User: My target is the endoribonuclease YbeY from Alphaproteobacteria. Where does my nanobody sit on it?

Target: MQAIPSSGEPNRQGDVSILLTDDATIARLNADHRGKSGPTNVLSFPAHESAQDWLGDIAIAHGVVMREADERSIAPRDHLIHLLIHGFLHLHGYDHIDDEDAERMEAIERRALARLDIADPYAVGGRMND

Starting nanobody: QVQLQESGGGLVQAGGSLRLSCAASGSTFNIWYMGWYRQAPGKQRELVAVIRFVGPYYADSVKGRFTISRDNAKNTVYLQMDSLRPEDTAVYYCNALAVNERLEDYWGQGTQVTVSS

This is the structural model for those sequences.
């Protein structure tokens, strides 16, 4: 879990749990924990910083990943990896609330993906929702 | 806003058991995690156990001895502490992590657990 080092920030390590689930389950998590309706592609739940051995949890909806990959004509594997990196950045305290934060986060994602020979997911524009 | 009230601390001999309770009140939806942290004198606060949507998480130092559970009807989280050791002596704090625009922590006032040898 150290494939995404970022210049100038702490590299907190810890356990991460990943739940790969369906649309219905992630929609319930989205409603219960975010107050939003419907499925989403990824949800990230950072642990408190005092949880020294646990970083947080990520949920990813398989169905959303597959539909988005098909719609964008990208490999589902590449899309999943991007969503995992995105979720890991959220667990490290990154966000994309404003344009400056979004550009910082996206730059890190592009660099990590490039090391894995995965094309820039932001070449056509658009922000991830969270 | 979430308010947390702990109970169940006290003095117990090594090998004994205690059960901590944390009742949550107020605006309790959007709570991601509820759990227990502890702080011994001269040490940093550390995670003990947490209830998560993927199942409970335990610090290595308490696995097999402590059990976290929730009563959703009462918005109460319990920590059953068995086979207590002197090194478990600490103030135990209930914690809730919730999102209300931003990630926010809510903490109880703490309950003392003292394990005598």
């Amino acid at each position: 879990m150290q494939a995404i080092p970022s210049s100038g920030e702490p590299n907190r390590q810890g356990d991460v749990s990943i739940l790969l689930t369906d649309d219905a389950t992630i929609a319930r998590l989205n409603a219960d924990h975010r107050g939003k309706s419907g499925p989403t592609n990824v949800l990230s739940f950072p642990a408190h910083e005092s949880a020294q051995d646990w970083l947080g949890d990520i949920a990813i909806a398989h169905g959303v990943v597959m539909r988005e990959a098909d719609e964008r004509s990208i490999a589902p594997r590449d899309h999943l990896i991007h969503l995992l990196i995105h979720g890991f950045l959220h667990l490290h305290g990154y966000d994309h609330i404003d344009d400056e934060d979004a550009e910082r986060m996206e730059a890190i994602e592009r660099r990590a993906l490039a090391r894995l020979d995965i094309a820039d997911p932001y070449a056509v524009g658009g922000r991830m929702n969270d | 806003q979430v308010q947390l009230q702990e109970s169940g601390g006290g003095l117990v001999q090594a090998g004994g058991s205690l059960r901590l309770s944390c009742a949550a009140s107020g605006s309790t939806f959007n709570i991601w995690y509820m759990g227990w942290y502890r702080q011994a004198p001269g040490k940093q606060r550390e995670l003990v156990a947490v209830i998560r949507f993927v199942g409970p998480y335990y610090a290595d130092s308490v696995k097999g001895r402590f059990t976290i559970s929730r009563d959703n009807a009462k918005n109460t989280v319990y920590l059953q502490m068995d086979s207590l050791r002197p090194e478990d002596t600490a103030v135990y704090y209930c914690n809730a992590l919730a999102v209300n625009e931003r990630l926010e922590d809510y903490w109880g006032q703490g309950t003392q657990v003292t394990v005598s040898s």

Expert: It covers a helix bearing target H33, strands bearing D15, F45 and D57, and a loop bearing H48 and W54. Every structure and binding outcome here is a computed prediction, not a measurement. Numbering is sequential along each chain, and the parent is the best design so far.

User: What do Y57->W and D105->E do? Binder Y57 touches target D15, D53 and W54, and D105 hydrogen-bonds to target H48.

Expert: They are predicted to weaken binding. W57 keeps a hydrogen bond to target D15, but those to the D53 backbone and H48 disappear, which may explain the loss.

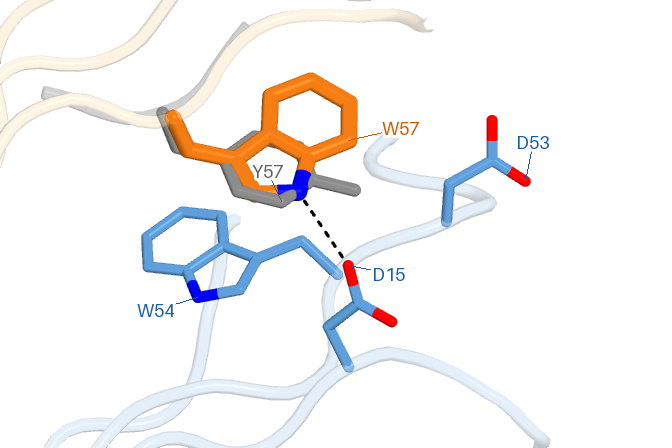
Y57->W by target D15, D53 and W54, with the old side chain gray, the new orange and target residues blue. Here and below, any dashes link polar atoms that lie close in one sampled model; the text follows the consensus of the predictions, so the two can differ.

User: And N30->G with W32->Y, in CDR1? N30 contacts target D32 and H33; W32 lies against target H33, R34, F45 and P46.

Expert: This mutant is expected to enhance affinity and becomes the parent. G30 makes little contact, while Y32 hydrogen-bonds to the backbone of target P46 instead of H33. The smaller ring may fit better, though either substitution could be responsible.

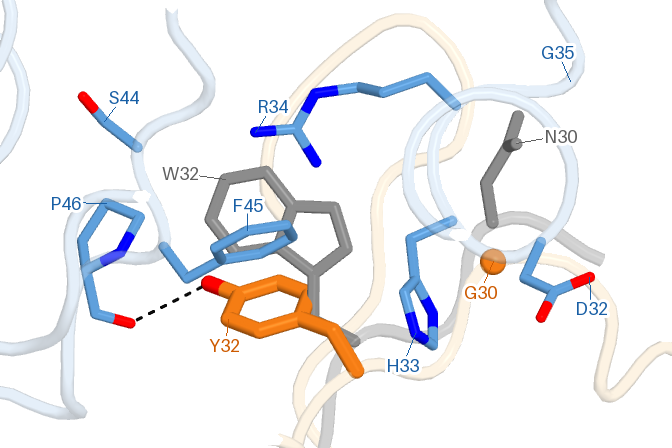
N30->G and W32->Y by target D32, H33, F45 and P46.

User: What about R52->W and Y57->N, in CDR2? R52 forms a salt bridge with target D57 and touches S17 and W54; Y57 meets target D15 and W54.

Expert: Binding is predicted to weaken greatly. No reliable pose emerges, so blaming the missing positive charge is only an inference.

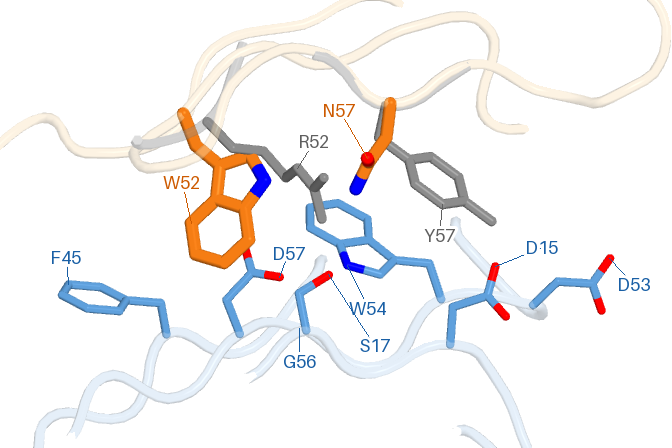
R52->W and Y57->N, laid onto the parent's pose, by target D15, W54 and D57.

User: G30->A with L97->I? G30 grazes target D32 and H33, and L97, in CDR3, rests on target A47 and H48.

Expert: The pair is expected to reduce affinity. A30 still makes little contact, and I97 loses target A47, perhaps because its earlier branching fits this loop less well.

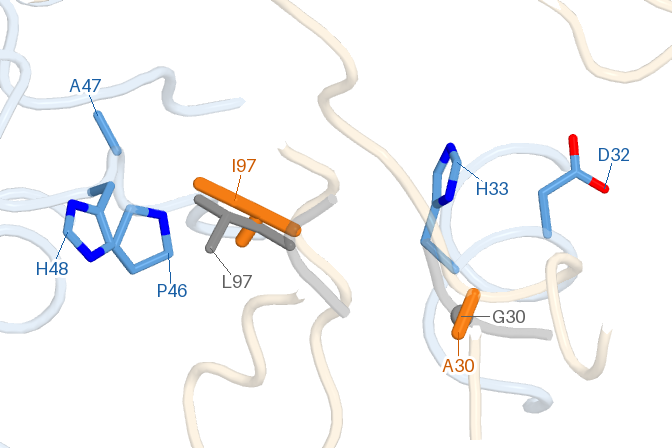
G30->A and L97->I by target D32, H33, A47 and H48.

User: How about R52->V and V99->Q? R52 pairs with target D57, while V99, in CDR3, skims target H33 and R34.

Expert: Weaker binding is predicted. V52 still touches target W54 and D57, and Q99 meets target H33. The likely costs are the lost salt bridge and binder Y33's lost hold on target F45.

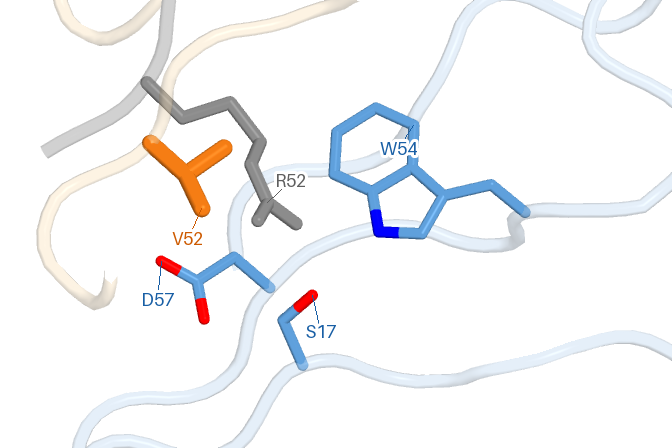
R52->V by target S17, W54 and D57.

User: Y32->R with Y33->L? Y32 contacts target H33, F45 and P46. Y33 lies against target F45, A47 and W54 and hydrogen-bonds to F45 and D57.

Expert: These are expected to reduce affinity sharply. The mutant cannot be placed with confidence, so contacts offer no explanation, though removing two rings plausibly costs packing.

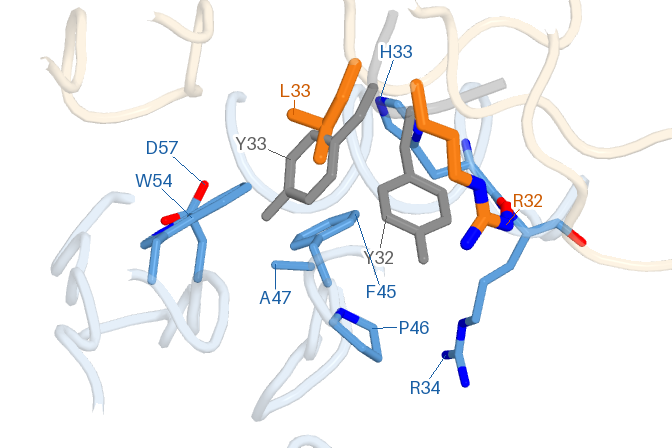
Y32->R and Y33->L by target H33, F45, P46 and W54.

User: What if Y33->W accompanies V99->S? Y33 bonds to target F45 and D57, and V99 brushes the target helix.

Expert: Predicted affinity is about unchanged, so the parent stays. W33 packs against target F45, P46, A47 and W54 without tyrosine's hydrogen bonds. New ones, including S99 to the backbone of target H33, may compensate.

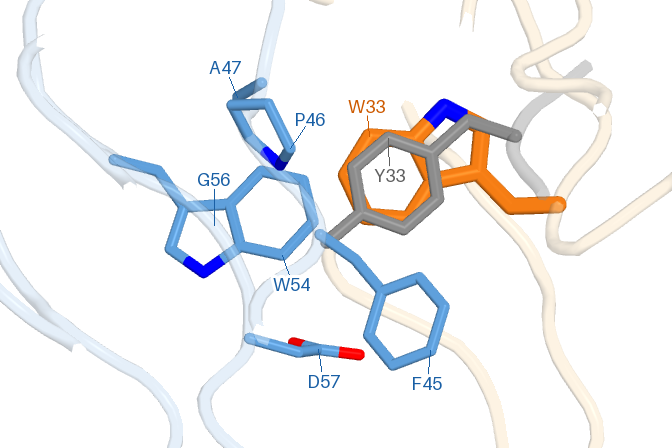
Y33->W by target F45, P46, A47 and W54.

User: V50->I and V54->Q? In CDR2, V50 touches target W54, and V54 touches target L19.

Expert: Binding is predicted to stay much the same, and neither is kept. I50 preserves the contact with target W54, while Q54 only grazes the strand around target L19, suggesting that valine's packing there is dispensable.

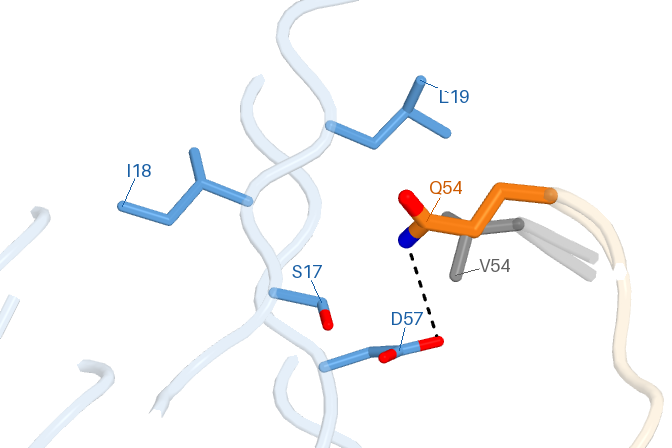
V54->Q by target S17, I18, L19 and D57.

User: And Y33->I with V50->I? Both old residues touch target W54, and Y33 also bonds to target F45 and D57.

Expert: A large drop in affinity is expected, with no dependable pose. Since V50->I is tolerated in the previous mutant, I33 is the likelier culprit, possibly through its branched shape.

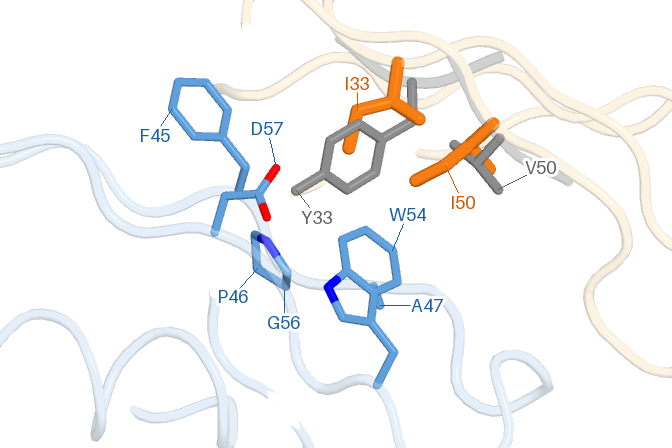
Y33->I and V50->I by target F45, W54 and D57.

User: What of Y57->R and V99->L? Y57 hydrogen-bonds to target D15 and leans on W54; V99 hardly reaches target H33 and R34.

Expert: They are predicted to strengthen binding, giving a new parent. R57 forms a salt bridge with target D15 while still touching W54, and L99 packs against target R34. Charge pairing and longer hydrophobic reach may both help.

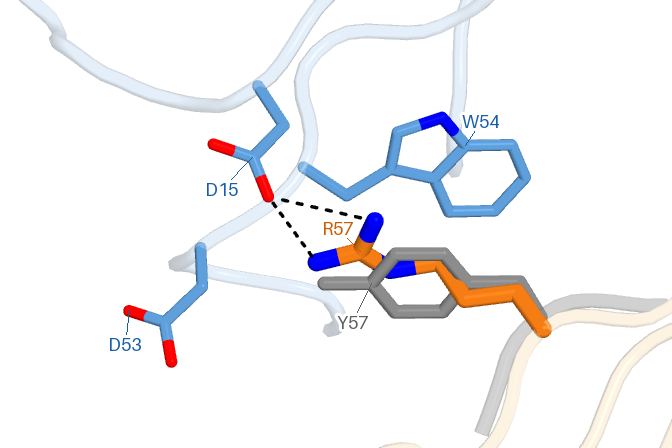
Y57->R by target D15, D53 and W54.

User: Y33->A with L97->M? Y33 contacts target F45, A47, W54 and D57; L97 contacts target A47 and H48.

Expert: Affinity is expected to hold roughly steady, and the parent remains. A33 has no lasting contact, and M97 keeps target H48. New packing of binder L99 on target F45 and binder L103 on target P46 may offset the missing ring.

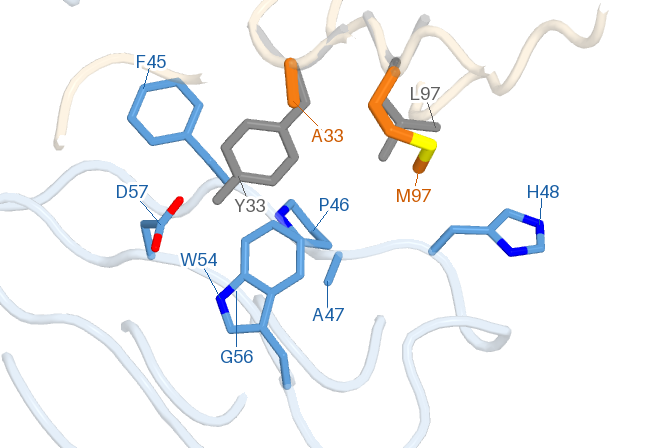
Y33->A and L97->M by target F45, A47, H48 and W54.

User: How do Y32->T and Y33->F fare? Both tyrosines touch target F45, with Y32 bonding to target P46 and Y33 to target D57.

Expert: They are predicted to weaken binding severely, leaving no trustworthy pose. Because binder position 33 can lose its hydrogen bonds in other mutants, removing the ring at 32 is the stronger suspect.

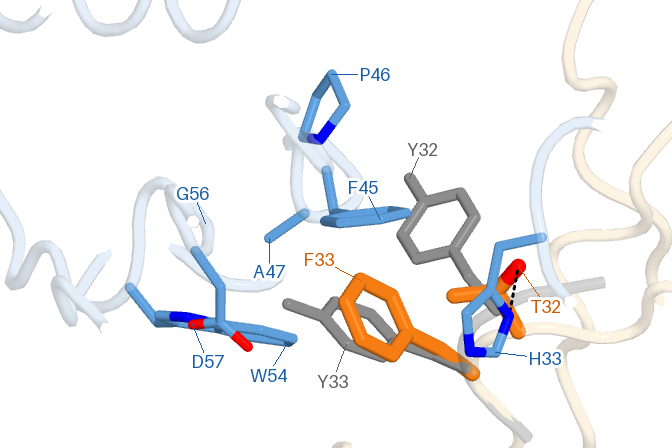
Y32->T and Y33->F by target H33, F45, P46 and D57.

User: V50->I with R57->P? Both old residues touch target W54, and R57 pairs with target D15.

Expert: This is expected to reduce affinity greatly. I50 keeps target W54, but P57 makes no stable contact and the nanobody shifts. Proline removes the salt bridge and may distort the CDR2 backbone.

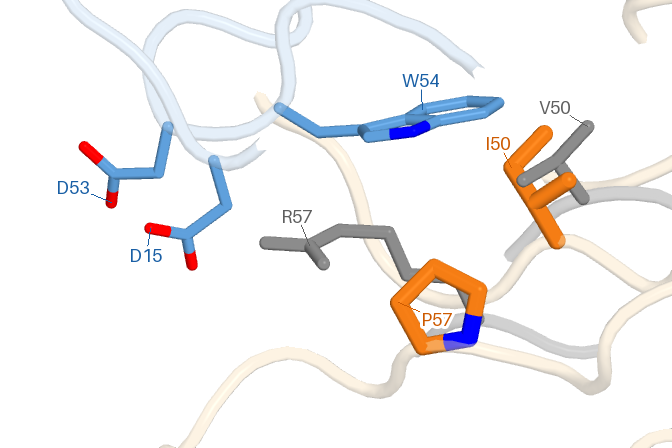
V50->I and R57->P by target D15, D53 and W54.

User: And I31->A with Y32->F? The I31 backbone bonds to target H33; Y32 touches target H33 and F45 and bonds to P46.

Expert: Little change in binding is predicted, so the parent stands. A31 only grazes target H33, while F32 keeps the ring's packing without its hydrogen bond, suggesting the ring matters more than the hydroxyl.

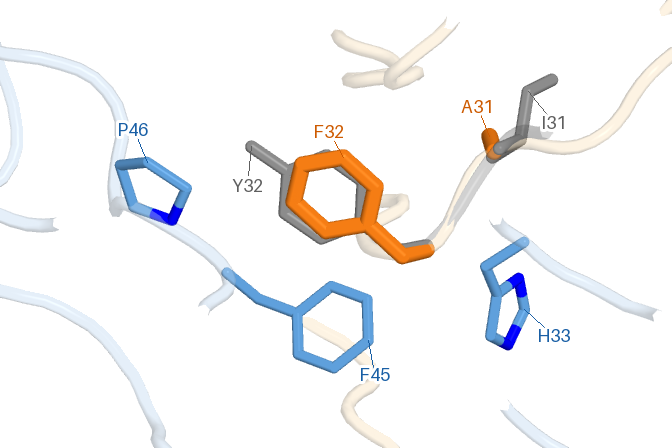
I31->A and Y32->F by target H33, F45 and P46.

User: What about F29->T and R52->N? F29, in CDR1, rests on target R34 and G35, and R52 pairs with target D57.

Expert: Much weaker binding is predicted. T29 has no persistent contact, and N52 offers target D57 only a neutral hydrogen bond. Lost packing and lost charge probably both contribute.

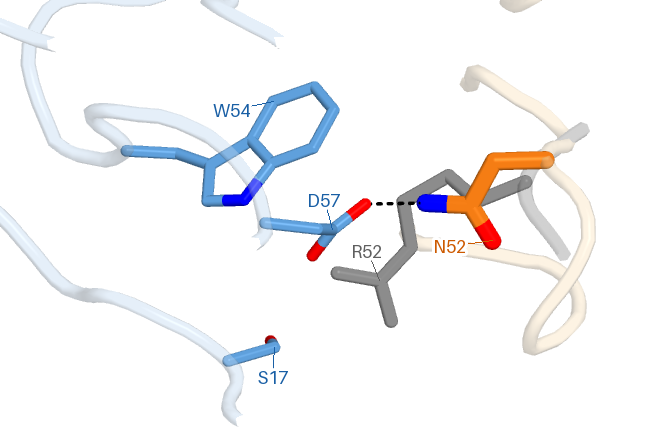
R52->N by target S17, W54 and D57.

User: Which design is best overall?

Expert: The one carrying N30->G, W32->Y, Y57->R and V99->L, which is predicted to bind far more strongly than the start, with a confidently modelled interface.

Final nanobody: QVQLQESGGGLVQAGGSLRLSCAASGSTFGIYYMGWYRQAPGKQRELVAVIRFVGPRYADSVKGRFTISRDNAKNTVYLQMDSLRPEDTAVYYCNALALNERLEDYWGQGTQVTVSS

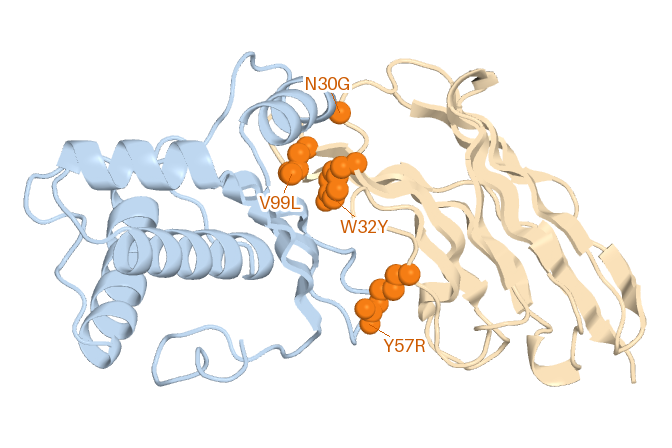
The final complex, target pale blue and binder pale orange, with substituted side chains as orange spheres.

User: So what does this target want from a binder?

Expert: The predictions favor arginines at binder positions 52 and 57, facing target D57 and D15, and tyrosine or phenylalanine at 32, against target H33, F45 and P46. Hydrophobic contacts surround these: binder F29 and L99 on target R34, binder L97 on target A47 and H48, and valine or isoleucine at 50 on target W54. Binder F53 covers target L19, L29 and F45, though no mutant tests it.

They disfavor removing either arginine, proline at 57, and losing the ring at 32. Binder position 33 accepts tyrosine, tryptophan or alanine in the combinations tried, whereas mutants with isoleucine, leucine or phenylalanine there fare badly. All substitutions come in pairs, so each single-position preference remains an inference.